# Side-chain swaps in a minibinder against CheW

The target was the purine-binding chemotaxis protein CheW from Gammaproteobacteria.

Target sequence: MSIAKSDDNRESELISQPQSWQWISFRIADTRYCHPIRDIEEIFHYTEPTPVPGAAPGILGILNIRGSIATIYSGRALFNLSPAEASEHWRIITLSLDDNLIGVNVDSVEEIIHFDPEQVEHNHEVSNKESLVKGTIYVKEKLYSVLDFNRLIEDL

Starting binder: SIDYREELIILLVRLKRFYRFLVNNEFDNMEEFMEMVEEIMEATTEFIEVFEEAVERGVEGLEELLREFIQLMELIGRRLQIRYEQVIERENQ

Predicted structure:
Amino acid sequence: MSIAKSDDNRESELISQPQSWQWISFRIADTRYCHPIRDIEEIFHYTEPTPVPGAAPGILGILNIRGSIATIYSGRALFNLSPAEASEHWRIITLSLDDNLIGVNVDSVEEIIHFDPEQVEHNHEVSNKESLVKGTIYVKEKLYSVLDFNRLIEDL
Amino acid sequence: SIDYREELIILLVRLKRFYRFLVNNEFDNMEEFMEMVEEIMEATTEFIEVFEEAVERGVEGLEELLREFIQLMELIGRRLQIRYEQVIERENQ
């Protein structure tokens, strides 16, 4: 059994992982979430959005980001969680979804994690009341809820 | 207090966005190309400065972020060369 030459080739091939295997993880309250990095524009320190009268629940307001208007959602409100006082760890993750710029306020940003999307344990339980959660995955002994924020713009 | 790990993550996300742009787009002229190069260099310089400060302050557990940064810089460098050659070819016509 000859195996001498394959190890070096495998490491070299892994230097450039597929973009679809890269995820940003963050916390909202005591739950870890992740979203594909390919949709992420930037991560900002929390800045209070400008309120929009009559905006739907869960929308904090808007921000002007380099000349583009972003609708800012409260992460806690999207998951029906209690409001909290702002902290220095609060961030706004901005995403470009089908040419719409949105932002989501999160309690903290944690890691860039890597996994094959096919490894996601899809939400086969009935309690998929939060249409944003697609499933779960364990990465390095931590549990993440896998999100799809495209649902925020589907009803427009 | 400064969260060095988080700042490095923010910079990596920005650099990954620049990489995606280089993969998916050509440049009309050298001026536009050099503007992208400048943005990449600014983010790269900031990453290095934040990383060095974090090490100086004794922050641990940053090795994986550094490895990812180094790999990303190699990918960006390859794409910059490709786009540079395309811009030169276009301007020579």

All structures and binding changes described here were predicted by computer, not measured in the lab.

## Leu72 to Arg

Should the binder's Leu72 be swapped for Arg, the prediction ran, recognition of the target would deteriorate sharply. Leu72, in helix 3, had no lasting target contact. Arg hydrogen-bonded to the target's Gln22, but the binder's Lys16 lost its hold on that residue, and its Arg14 lost a salt bridge to the target's Glu42. The long, charged newcomer may have disturbed existing partnerships.

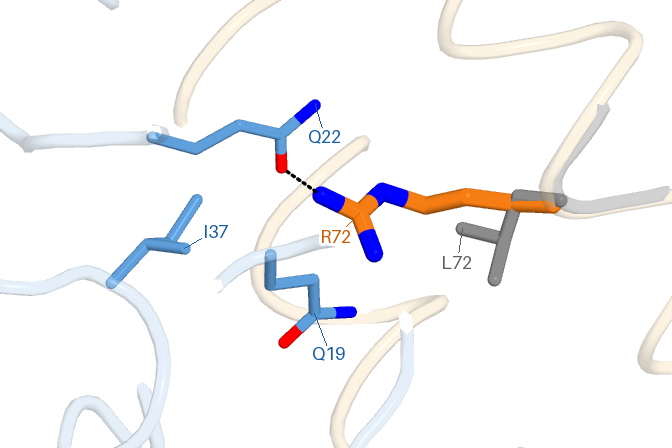
Leu72 to Arg near the target's Gln19, Gln22 and Ile37, with the old binder laid onto the new pose, the old side chain gray, the new one orange and target residues blue. These views use one predicted model apiece and draw its polar contacts as dashes; the text counts only contacts that most of the models share.

## Ile10 to Met

Predicted binding after swapping Ile10 to Met was on par with that of the best design so far, still the starting binder. In helix 1, Ile10 rested against the target's Ile43, while Met also reached Phe44, His45 and Arg91. The wider reach brought no net gain, and the swap was not kept.

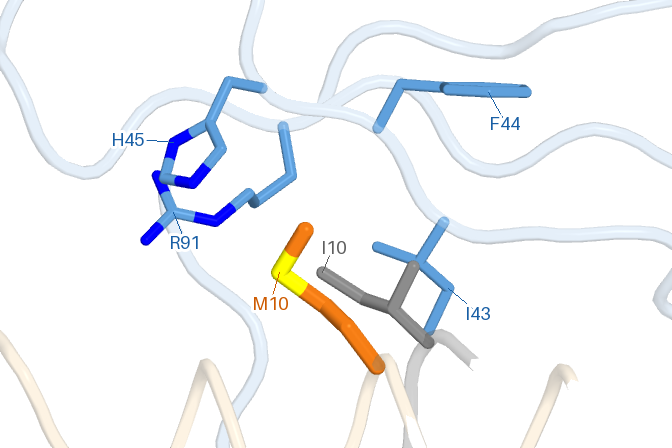
Ile10 to Met, with the target's Ile43, Phe44, His45 and Arg91.

## Gln71 to Glu

The verdict on the Gln71 to Glu mutant was that it was predicted to bind about the same. Gln71, in helix 3, had no steady partner, and Glu only grazed the target's Ser16. The added charge apparently found nothing to pair with, and Gln stayed.

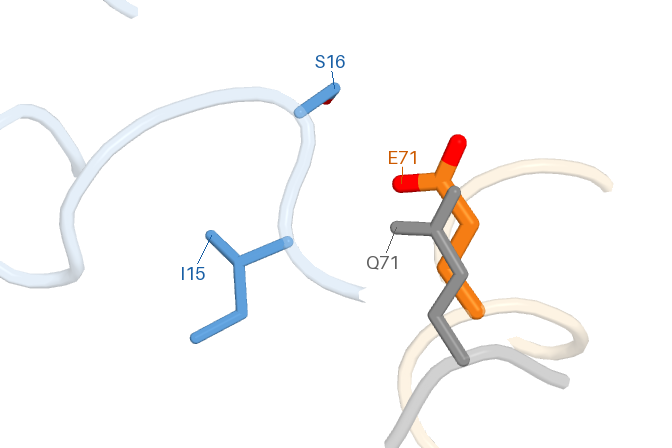
Gln71 to Glu beside the target's Ile15 and Ser16.

## Glu6 to Val

In summary, Glu6 to Val was a predicted improvement. Glu6, early in helix 1, had formed a salt bridge with the target's Arg91, whereas Val nestled against the target's Val109. The binder's Glu7 took up the bridge to Arg91, and its Leu75 gained contact with the target's Ile15.

The swap probably helped because it added a nonpolar contact while a neighbor maintained the charge pairing. This mutant became the best design so far.

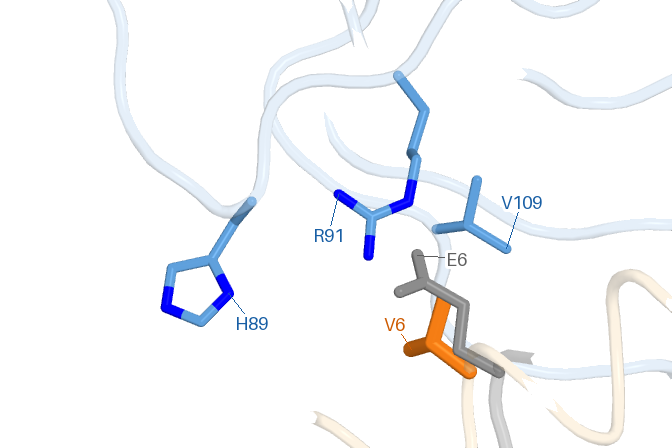
Glu6 to Val, with the target's His89, Arg91 and Val109.

## Val6 to Trp

Against the best design so far, Val6 to Trp was predicted to leave a far poorer binder. Val had fitted against the target's Val109, but the Trp mutant could not be placed reliably, so its contacts were unknown. The large indole ring was plausibly too bulky for this spot. Val6 was retained.

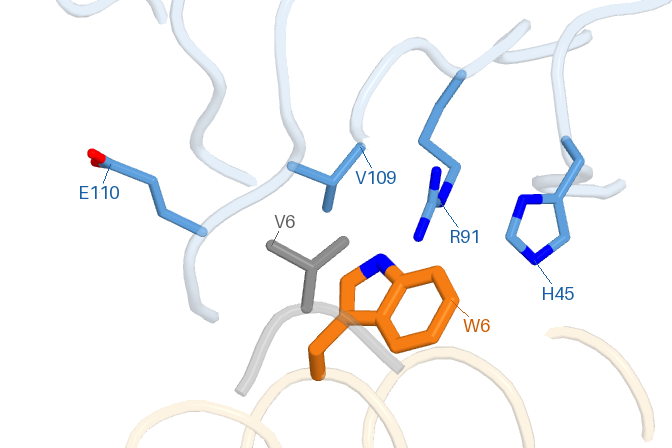
Val6 to Trp near the target's His45, Arg91, Val109 and Glu110.

## Leu75 to Val

One would have expected the Leu75 to Val mutant to bind about as tightly as the best design so far. From helix 3, Leu75 touched the target's Leu14 and Ile15, which the shorter Val no longer reached. The binder's Arg78 also moved away from the like-charged Arg10 of the target. Either that relief offset the loss or the patch contributed little. Leu stayed.

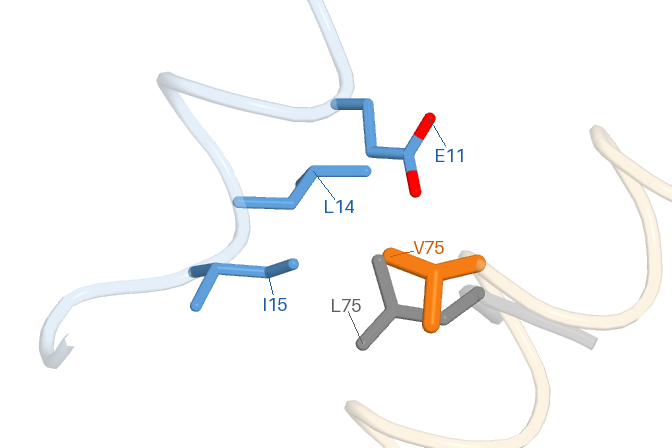
Leu75 to Val, with the target's Glu11, Leu14 and Ile15.

## Ile10 to Val

With Ile10 swapped for Val, recognition of the target was predicted to continue essentially unaltered. Both branched side chains lay against the target's Ile43, so the extra carbon of Ile seemed dispensable. The swap was not adopted.

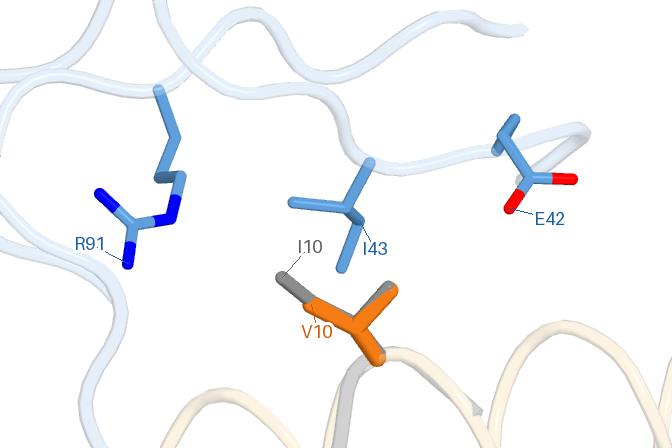
Ile10 to Val beside the target's Glu42, Ile43 and Arg91.

## Arg20 to Gln

Modelled binding after Arg20 to Gln was far worse than that of the best design so far. Arg20, in helix 1, had hydrogen-bonded to the backbone of the target's Ile37, Arg38 and Ile40 while lying against Arg38. Gln merely brushed the target's Gln19 and Arg38. The binder's Val13 and Arg17 lost contacts too.

Arginine's guanidinium group can donate hydrogen bonds to several backbone carbonyls at once, which the shorter, neutral Gln presumably could not match. Arg20 remained.

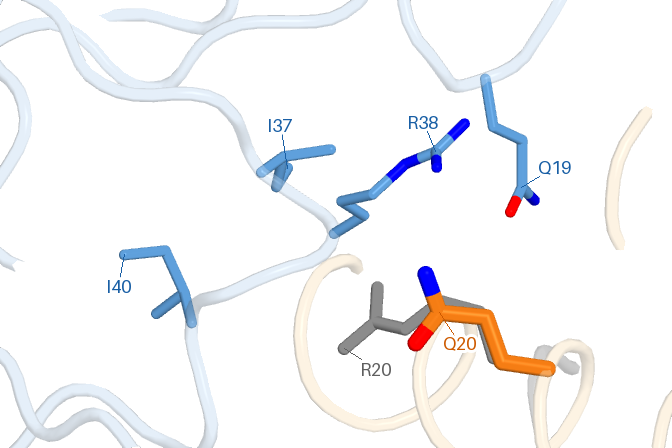
Arg20 to Gln, with the target's Gln19, Ile37, Arg38 and Ile40.

## Glu64 to Asp

As for the Glu64 to Asp mutant, it was computed to bind about the same. Glu64, in helix 3, formed a salt bridge with the target's Lys140. The shorter Asp lost it and sat near the target's like-charged Glu111. The bridge therefore seemed to matter little, though Glu was kept.

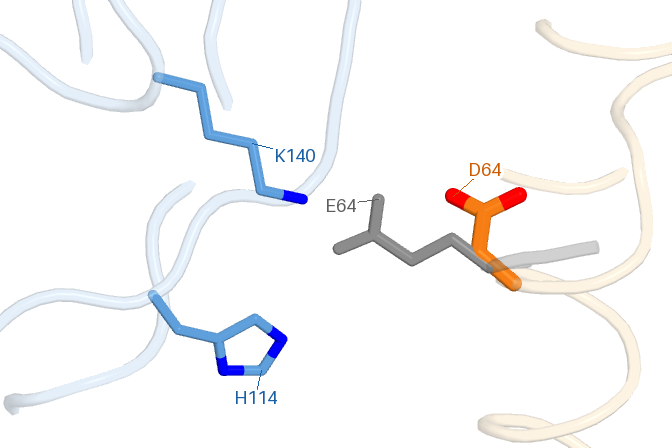
Glu64 to Asp near the target's His114 and Lys140.

## Gln71 to Glu in the Val6 design

The predicted result of Gln71 to Glu, now alongside Val6, was a neutral change. Here Gln71 hydrogen-bonded to the backbone of the target's Leu14, while Glu again just skimmed Ser16. A new salt bridge between the binder's Glu39 and the target's Arg66 may have compensated, or the lost bond may have been minor. Gln71 stayed.

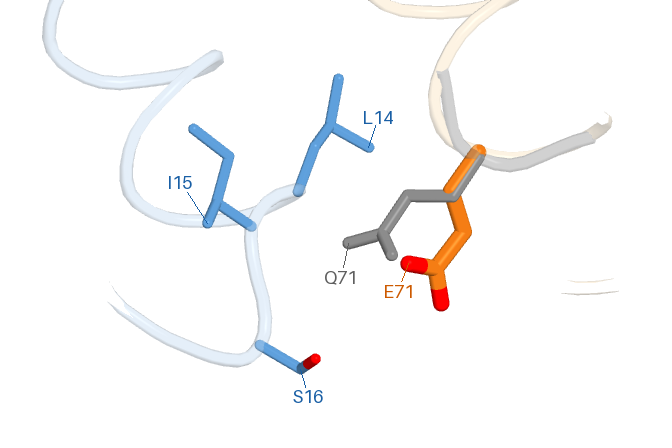
Gln71 to Glu, with the target's Leu14, Ile15 and Ser16.

## Arg20 to Val

Relative to the best design so far, Arg20 to Val was predicted to make a much poorer binder. Val has no side-chain donor to replace Arg's backbone hydrogen bonds, and it made only glancing contact with the target's Gln19. The binder's Leu12, Arg14 and Arg17 also lost contacts, suggesting that Arg20 steadied much of helix 1. The swap was dropped.

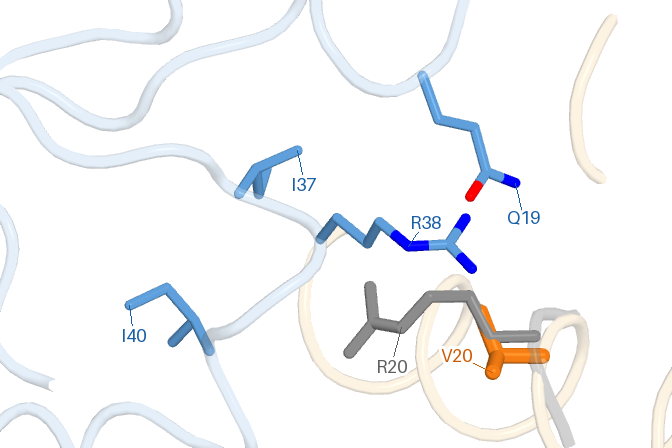
Arg20 to Val near the target's Gln19, Ile37, Arg38 and Ile40.

## Arg14 to Gln

The Arg14 to Gln mutant was expected to bind more weakly than the best design so far. Arg14, in helix 1, lay against the target's Glu42 and formed a salt bridge with it. Gln held no steady contact, probably for want of both reach and positive charge. Arg14 was retained.

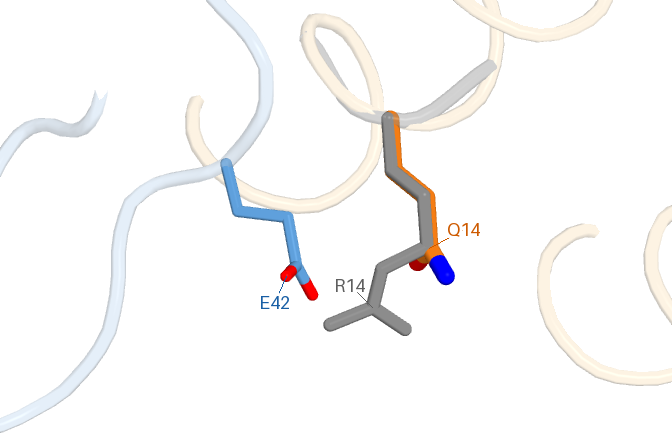
Arg14 to Gln beside the target's Glu42.

## Glu39 to Lys

Were Glu39 swapped for Lys, predicted recognition of the target would stay much as it was. Neither side chain at this helix 2 position had a lasting target contact, which likely explained why reversing the charge mattered so little. Glu stayed.

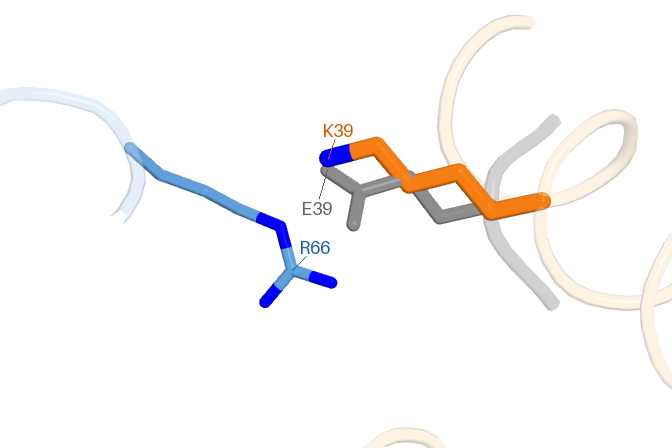
Glu39 to Lys, with the target's Arg66.

## Arg14 to Asp

Computed binding after Arg14 to Asp was worse than that of the best design so far. In place of Arg's salt bridge, Asp put a negative charge near the target's Glu42. The binder's Glu7 lost its links to the target's His45 and Arg91, and its Arg17 lost the salt bridge to Glu41. Since neutral Gln had also fared worse, losing Arg seemed harmful even without repulsion. Asp was discarded.

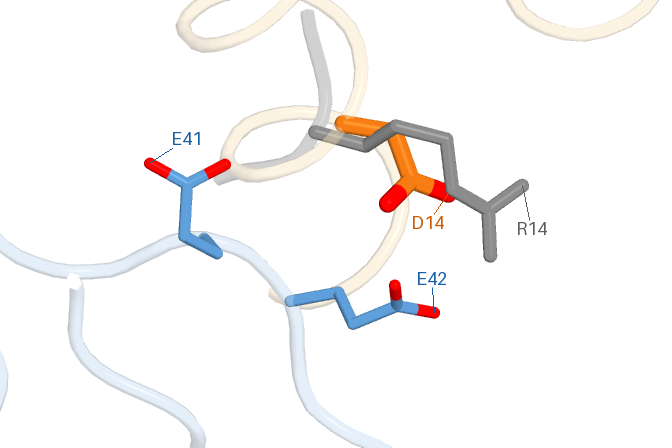
Arg14 to Asp near the target's Glu41 and Glu42.

## Ile10 to Met in the Val6 design

The upshot for the Ile10 to Met mutant, this time with Val6 present, was that it was predicted to bind better. Ile had touched only the target's Ile43, whereas the longer, flexible Met spread across Ile43, Phe44 and Arg91.

The same swap had been neutral beside Glu6. Perhaps Met fitted better once Arg91 paired with the binder's Glu7, although the similar Met contacts in both mutants left the reason open. This became the best design so far.

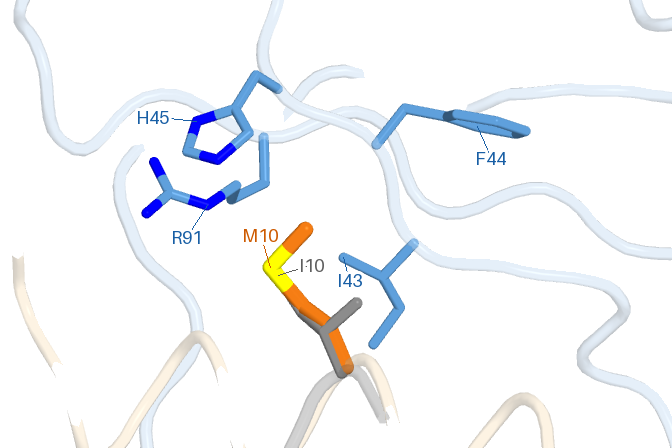
Ile10 to Met, with the target's Ile43, Phe44, His45 and Arg91.

## Glu85 to Arg

In short, Glu85 to Arg was predicted to be neutral. Neither residue, late in helix 3, engaged the target consistently, so the charge there appeared unimportant. The swap was not carried forward.

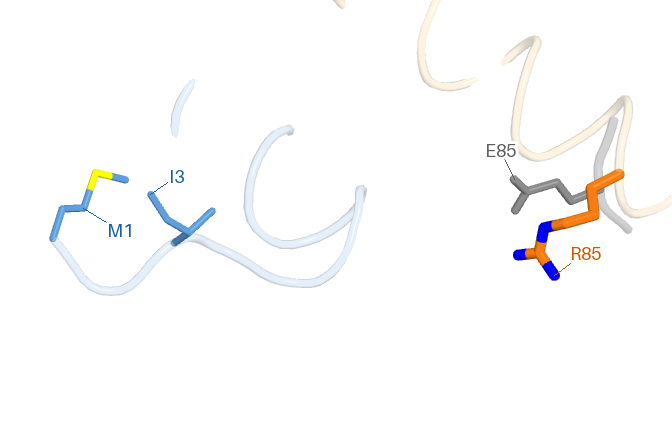
Glu85 to Arg, with the target's Met1 and Ile3.

## Arg20 to Leu

Set against the best design so far, Arg20 to Leu gave a far poorer binder in the prediction. Leu scarcely met the target's Arg38 and could not replace the backbone hydrogen bonds. The binder's Leu12 also lost the target's Ile112, and its Arg17 lost the bond to Glu41's backbone. Nonpolar bulk was apparently no substitute for guanidinium, and Arg20 stayed.

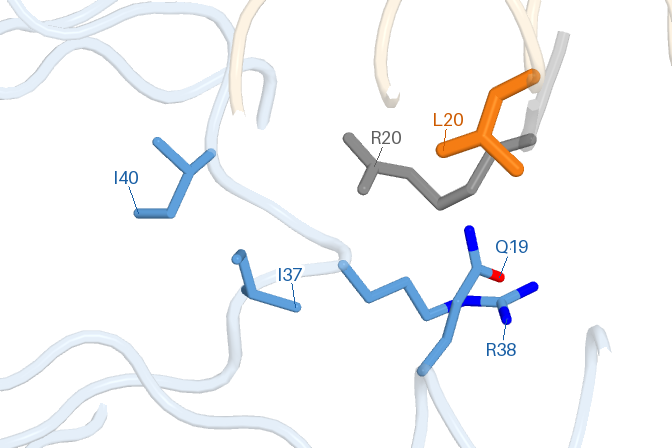
Arg20 to Leu near the target's Gln19, Ile37, Arg38 and Ile40.

## Glu7 to Gln

One would have expected the Glu7 to Gln mutant to bind far more weakly than the best design so far. Glu7, in helix 1, hydrogen-bonded to the target's His45 and formed a salt bridge with Arg91. The mutant yielded no trustworthy binding arrangement, so its contacts could not be read. Because Gln is nearly the same size, the missing charge was the likely cause. Glu7 was kept.

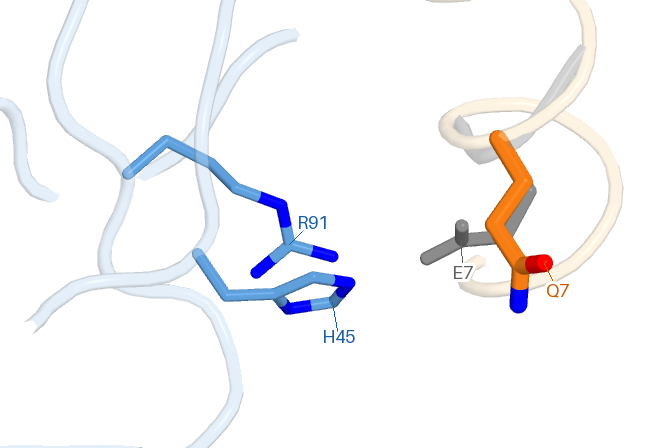
Glu7 to Gln, with the mutant laid onto the earlier design's pose beside the target's His45 and Arg91.

## The final design

The best design overall carried Glu6 to Val and Ile10 to Met. It was predicted to bind far better than the starting binder, with a confidently modelled interface.

Final binder: SIDYRVELIMLLVRLKRFYRFLVNNEFDNMEEFMEMVEEIMEATTEFIEVFEEAVERGVEGLEELLREFIQLMELIGRRLQIRYEQVIERENQ

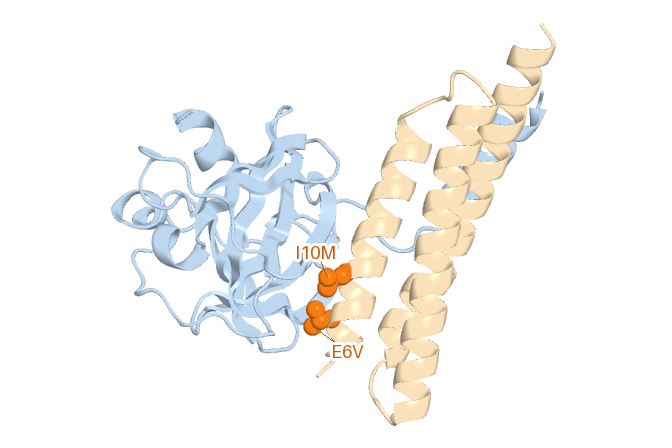
The whole final complex, with the target pale blue, the binder pale orange and the side chains that differ from the start as orange spheres.

## What CheW wants from a binder

The predictions favored an interface carried by the binder's helix 1. They called for Arg20 to bond with the target's backbone at Ile37, Arg38 and Ile40, Arg14 to pair with the target's Glu42, and an acidic Glu7 to meet the target's His45 and Arg91. They also favored a compact nonpolar Val6 against the target's Val109 and, in its company, Met10 across the target's Ile43, Phe44 and Arg91. The binder's Ile9, Leu12, Val13, Lys16 and Arg17 made contacts too, but were never swapped.

Binder positions 39, 64, 71, 75 and 85 tolerated the swaps tried without gaining from them. The predictions argued against Trp at position 6, Arg at 72, removing the charge at 7, and replacing the arginine at 14 or 20.